# Nanobody mutations at the interface with an archaeal SAM domain-containing protein

The target is a SAM domain-containing protein from Archaea, possibly a single domain of it.

Target sequence: MSYEILWDDKVRDFLRKIHKDESRRIIKKVNSIVDDPRHYLETLVDIRSYKLRIGDFLALIDIDDLKKSISVVLIGHRKEIYKYIQRSGFNKK

Starting nanobody, numbered sequentially along the chain: QLQLVESGGGLVQAGGSMRLSCAASRNVIYVLVGWHRQAPGKQRELVAKIFVDVIDYADSVKGRFTISRDNTKNTVYLQMNSLKVEDTAVYYCAALPYGETEPYWGQGTQVTVSS

Computed backbone of the complex, before any changes:
Amino acid sequence: MSYEILWDDKVRDFLRKIHKDESRRIIKKVNSIVDDPRHYLETLVDIRSYKLRIGDFLALIDIDDLKKSISVVLIGHRKEIYKYIQRSGFNKK
Amino acid sequence: QLQLVESGGGLVQAGGSMRLSCAASRNVIYVLVGWHRQAPGKQRELVAKIFVDVIDYADSVKGRFTISRDNTKNTVYLQMNSLKVEDTAVYYCAALPYGETEPYWGQGTQVTVSS
Repeated sequence: MSYEILWDDKVRDFLRKIHKDESRRIIKKVNSIVDDPRHYLETLVDIRSYKLRIGDFLALIDIDDLKKSISVVLIGHRKEIYKYIQRSGFNKK
Repeated sequence: QLQLVESGGGLVQAGGSMRLSCAASRNVIYVLVGWHRQAPGKQRELVAKIFVDVIDYADSVKGRFTISRDNTKNTVYLQMNSLKVEDTAVYYCAALPYGETEPYWGQGTQVTVSS
């Protein structure tokens, strides 16, 4: 009863740009959770989306139980993702 | 590429309510979307923002304004209740996708609150 993995196009682009050892580790980690995704995933602080920490990277994951799929919708360095979520204005610093 | 179109502004009496809409050209669940406003002679200020289920408000509107998103319509709303004259401004919808430095802005919609 494994979940299918759907990779957002921007996530695919990110994985092509980083060092191959890092992308391989990320792909391996995401593949390792497909049998029971919620066992390995955490909710984001103060929201109901799911996150997967992979070393210094954080992946945001959407689960669709009806389609039996997980979507990797956003990935980046952990500290940069939290800055983005918590920013107080859009026009700059 | 992301396009935003605001609607719903107009004239309303103090104490009244108004709902603004921001229609996006694509899904924005995983895009940081916010309503800003700018009164004449004042700096533009963030009023409310939404990303997935994370919502935040400026202190000046907390309890009176509600941001929400309808994912089937790619639309973000700002419900404004108990409106005050000082809420008079041009309201802008903005979206900032992760990894980008410059937000996409709508053209703005005027909200005028009369006493």

All structures and binding effects described here are computed, and however plausible they seem, none has been measured.

## The CDR loops at the target's strands and helices

Y30R+V54T, in CDR1 and CDR2, comes out behind the starting nanobody in the prediction. Binder Y30 rests against target D62 and V73, whereas arginine forms a salt bridge with D62 and touches L60 and V73. Threonine at position 54 keeps the contact with target I85. New contacts appear elsewhere, but binder F51 leaves target L60 and L74, and binder E100 loses its salt bridge to target K10. These losses may outweigh the gains, and the starting sequence remains the baseline.

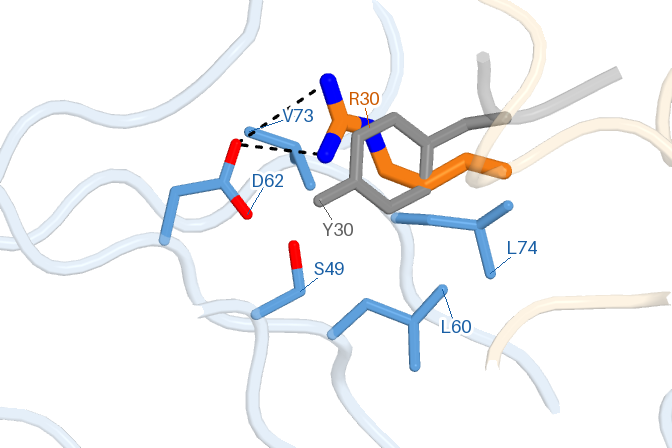
Y30R with target S49, L60, D62, V73 and L74, showing the old side chain in gray, the new one in orange and target residues in blue. Only one of the repeated predictions is pictured each time, with dashes for its possible hydrogen bonds; the text goes by what most predictions agree on, which may be fewer bonds.

L32W+P97E is expected to enhance affinity. In CDR1, tryptophan keeps leucine's contacts with target Y84 and F90, trades R87 for S88, and adds a hydrogen bond from its indole to the Y84 backbone. In CDR3, proline only grazes target K10, while glutamate forms a salt bridge with it. Either change could contribute, and both are carried into the new baseline.

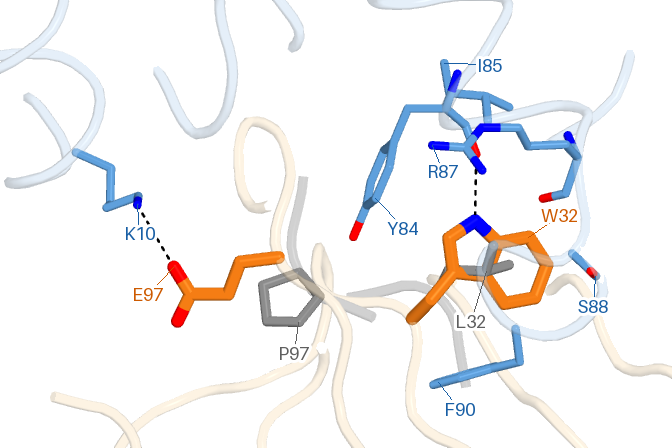
L32W+P97E with target K10, Y84, R87, S88 and F90.

E97M+Y98W leaves predicted affinity about the same. Methionine still lies against target K10 but cannot pair with its charge. Tryptophan occupies the tyrosine's site among target L74, E80, I81 and Y84, losing G76 and gaining a hydrogen bond to the I75 backbone. The mutations may offset each other or may each matter little, and neither is kept.

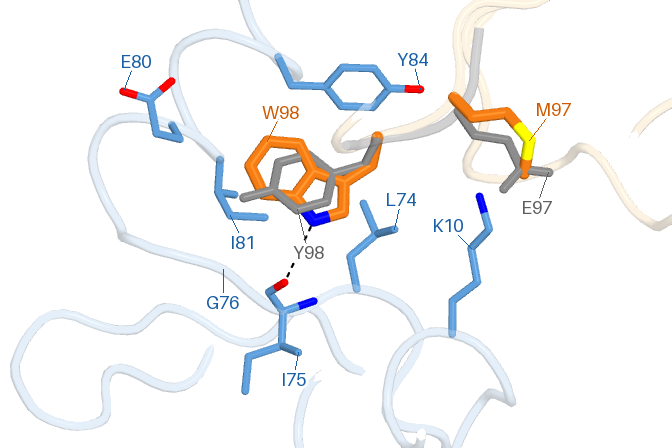
E97M+Y98W with target K10, L74, I75, E80, I81 and Y84.

By the score, Y30T+V33D is far inferior to the baseline. Binder Y30 in the baseline hydrogen-bonds to target S49 and D62 and covers L60, V73 and L74, while binder V33 hardly reaches target F90. The mutant cannot be placed reliably on the target, so its contacts are unknown. Loss of the aromatic ring and a new charge at a hydrophobic position are both possible causes.

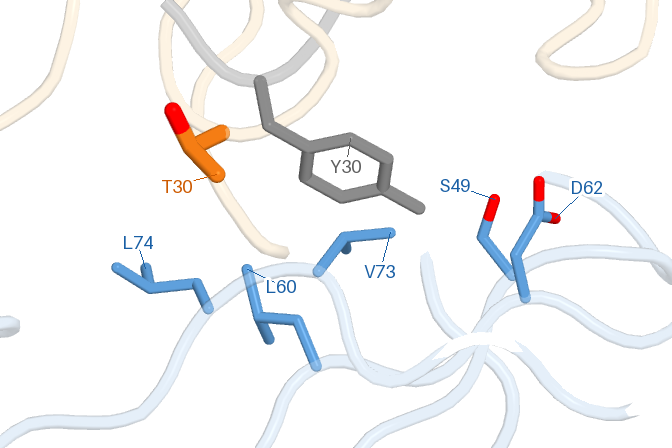
Y30T with target S49, L60, D62, V73 and L74.

## CDR2 and the target surface around I47 and S49

V52L is expected to reduce affinity. Binder V52 sits against I47 in a target loop. Leucine keeps that contact and extends to target S49, but binder D53 loses its hydrogen bond to the backbone of target R48. The larger side chain may shift the fit between the two loops.

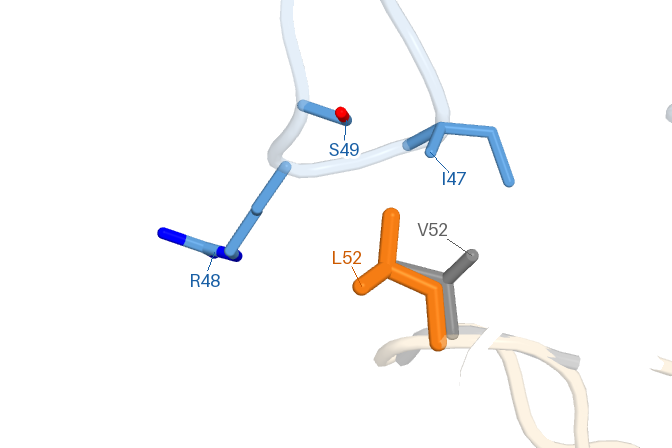
V52L beside target I47, R48 and S49.

D56E comes out level with the baseline in the prediction. Neither acidic side chain holds a consistent target contact in this comparison, which may be why the extra methylene makes little difference. Aspartate is retained.

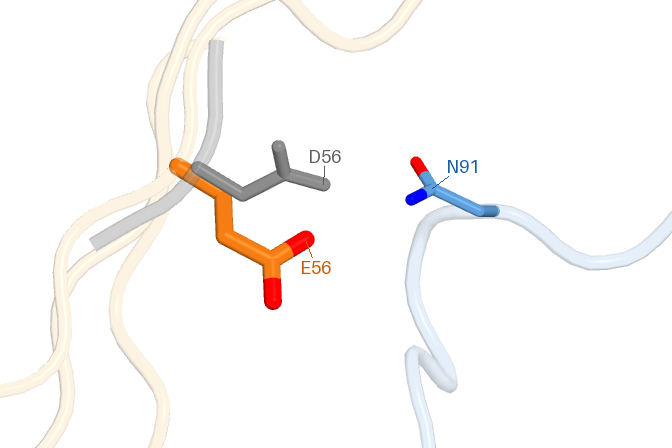
D56E shown with target N91.

Y30I+E97Y falls far behind in the prediction. Isoleucine cannot make the tyrosine's hydrogen bonds to target S49 and D62, and tyrosine at position 97 cannot form the salt bridge to target K10. No dependable bound arrangement emerges, and the two effects cannot be separated.

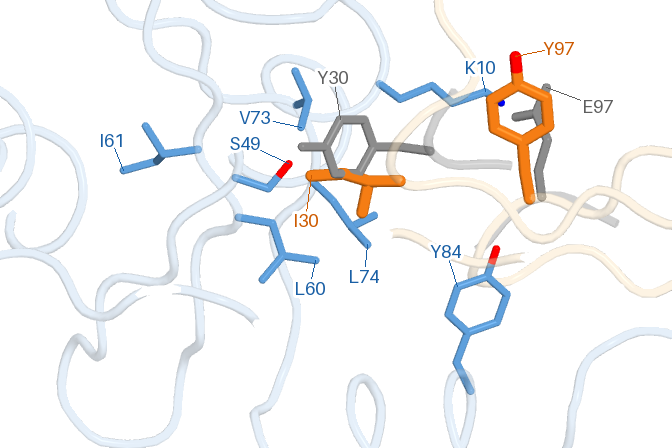
Y30I+E97Y with target K10, S49, L60, V73, L74 and Y84.

The V52I+A95M design is inferior by the score. Isoleucine touches target I47 as valine does, and methionine, like alanine, only brushes target F90. Elsewhere, binder Y30 loses its hydrogen bond to target S49. Together with V52L, this suggests that position 52 has little use for extra bulk, although A95M may share responsibility.

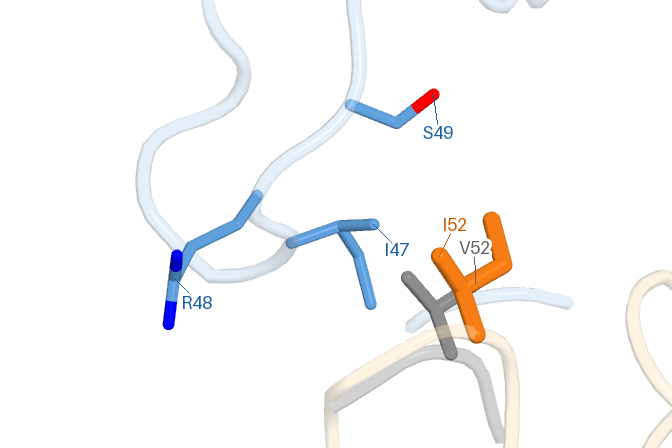
V52I beside target I47, R48 and S49.

For Y30N, the expectation is reduced affinity. Asparagine finds hydrogen bonds to target D8 and the V73 backbone, but gives up those to S49 and D62, along with the packing against L60 and L74. Binder F51 picks up a contact with target L60. This single mutation suggests that tyrosine suits the site because its ring covers hydrophobic strand residues while its hydroxyl reaches polar neighbors. The baseline still carries only L32W+P97E.

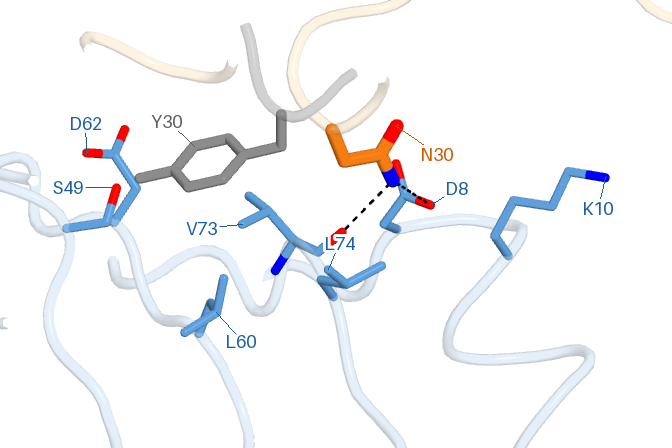
Y30N with target D8, S49, L60, D62, V73 and L74.

## CDR3 and CDR1 around target Y84 and F90

A95H is expected to leave affinity essentially unchanged. Histidine makes no more than the glancing contact with target F90 that alanine does, so the added ring apparently contributes little to the interface. The mutation is not kept.

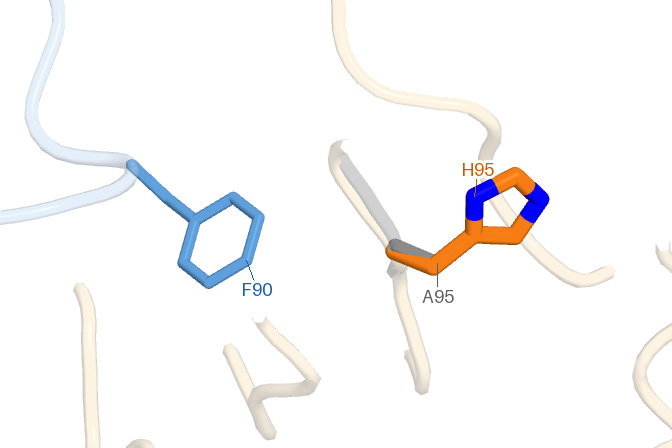
A95H near target F90.

L96F comes out ahead in the prediction. Both residues lie against target G89 and F90 and hydrogen-bond through their own backbone to target Y84. The partners are the same, so they do not explain the gain, though a phenyl ring may fit against F90 more fully than leucine does. F96 joins the baseline.

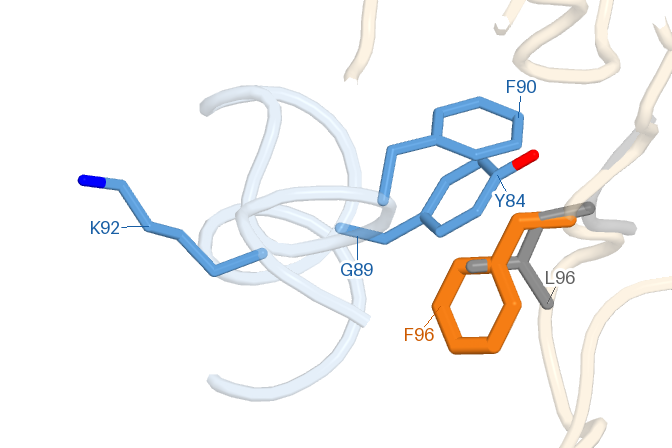
L96F with target Y84, G89, F90 and K92.

F96L+Y98R is inferior to this baseline by the score. Arginine forms a salt bridge with target E80 and a hydrogen bond to the I75 backbone, but the position loses its contact with L74 and its backbone hydrogen bond to Y84. Binder Y30 also separates from target S49 and L60, and binder R26 approaches the similarly charged target K10. Because F96L reverses a favorable mutation, the decline cannot be assigned to arginine alone.

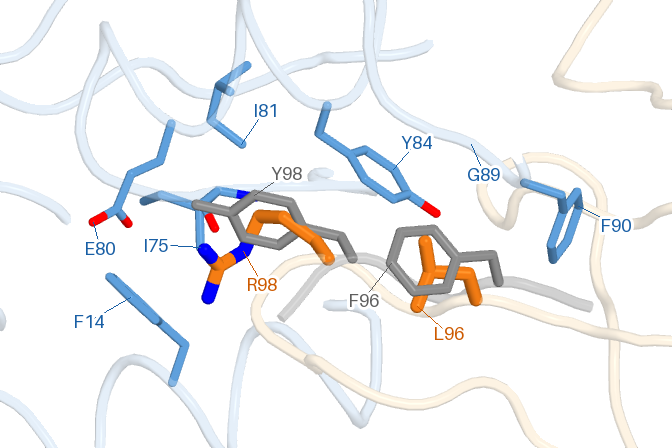
F96L+Y98R with target F14, I75, E80, I81, Y84 and F90.

W32L is expected to reduce affinity greatly. Leucine still touches target Y84 and F90, but it cannot supply the indole's hydrogen bond to the Y84 backbone. Other contacts rearrange: binder K49 gains hydrogen bonds to the target backbone, while binder Y30 loses target L74 and binder F51 loses target I47. This reversion isolates W32 as an important contributor, probably through both its broad ring and its hydrogen bond, and tryptophan stays.

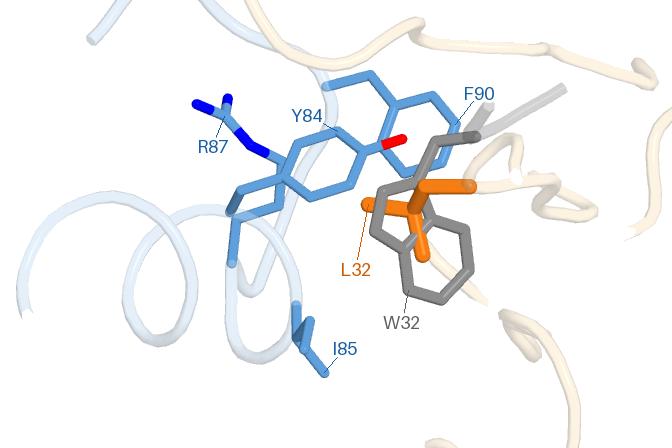
W32L with target Y84, I85, R87 and F90.

With V31L+E97I, the design comes out far behind in the prediction. In the baseline, binder V31 scarcely meets target Y84, and binder E97 lies along target K10 in a salt bridge. Isoleucine removes that charge, and leucine might disturb CDR1 between Y30 and W32. The modelled complex is too uncertain to confirm either explanation.

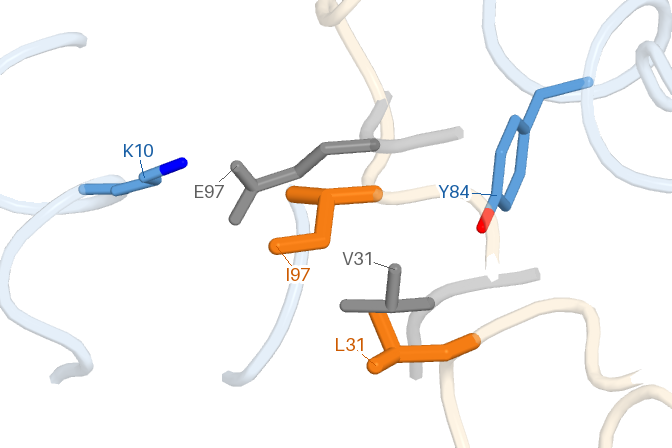
V31L+E97I with target K10 and Y84.

A94T is on a par with the baseline by the score. Alanine rests against target F90, whereas threonine only skims it. This contact seems to matter little, and alanine remains.

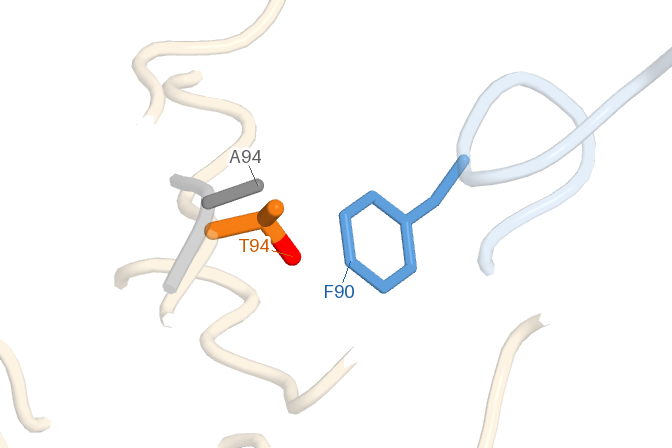
A94T near target F90.

Y98F is superior by the score and is carried forward. Phenylalanine preserves the contacts with target L74, G76, E80, I81 and Y84, as well as the hydrogen bond from its own backbone to Y84. Binder L46 loses contact with target F90, so the contacts offer no direct reason for the gain. One possibility is that the tyrosine hydroxyl, which makes no hydrogen bond to the target, is costly to bury in this largely hydrophobic site.

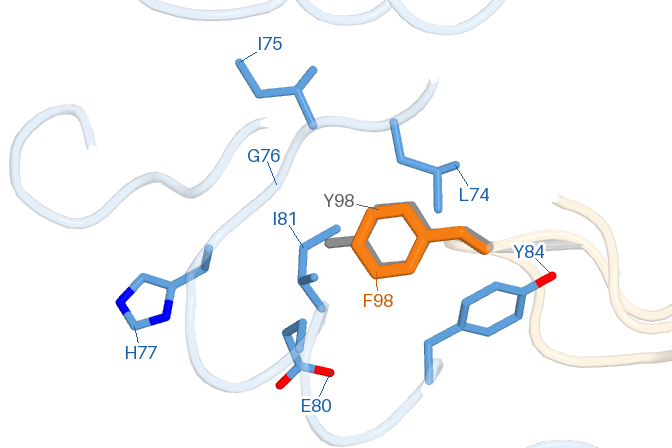
Y98F with target L74, G76, E80, I81 and Y84.

## The interface as a whole

The best design overall is L32W+L96F+P97E+Y98F. It comes out far ahead of the starting nanobody in the prediction, and its interface is modelled with confidence.

Final sequence: QLQLVESGGGLVQAGGSMRLSCAASRNVIYVWVGWHRQAPGKQRELVAKIFVDVIDYADSVKGRFTISRDNTKNTVYLQMNSLKVEDTAVYYCAAFEFGETEPYWGQGTQVTVSS

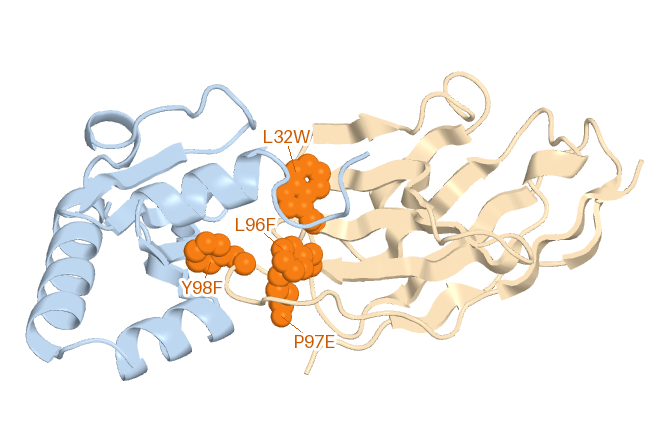
The final complex, with the target in pale blue, the binder in pale orange and the side chains of L32W+L96F+P97E+Y98F as orange spheres.

For this target, the predictions favor aromatic side chains at binder positions 30, 32, 96 and 98. In CDR1, the preferred rings carry a polar group that has a partner: Y30 covers the target's strands while bonding to S49 and D62, and W32 lies against target Y84 and F90 while bonding to the Y84 backbone. In CDR3, plain phenyl rings do best among the residues tried, with F96 against target G89 and F90 and F98 among target L74, I81 and Y84.

Around this core, the favored design pairs binder E97 and E100 with target K10, although the benefit of E97 is never isolated, and keeps the compact V52 against target I47. The single mutations at binder positions 56, 94 and 95 offer no predicted gain. The predictions argue against replacing Y30, shrinking W32 or F96 to leucine, and enlarging V52. They also suggest that a new salt bridge or hydrogen bond is a poor trade when it costs the aromatic packing on the target's strands.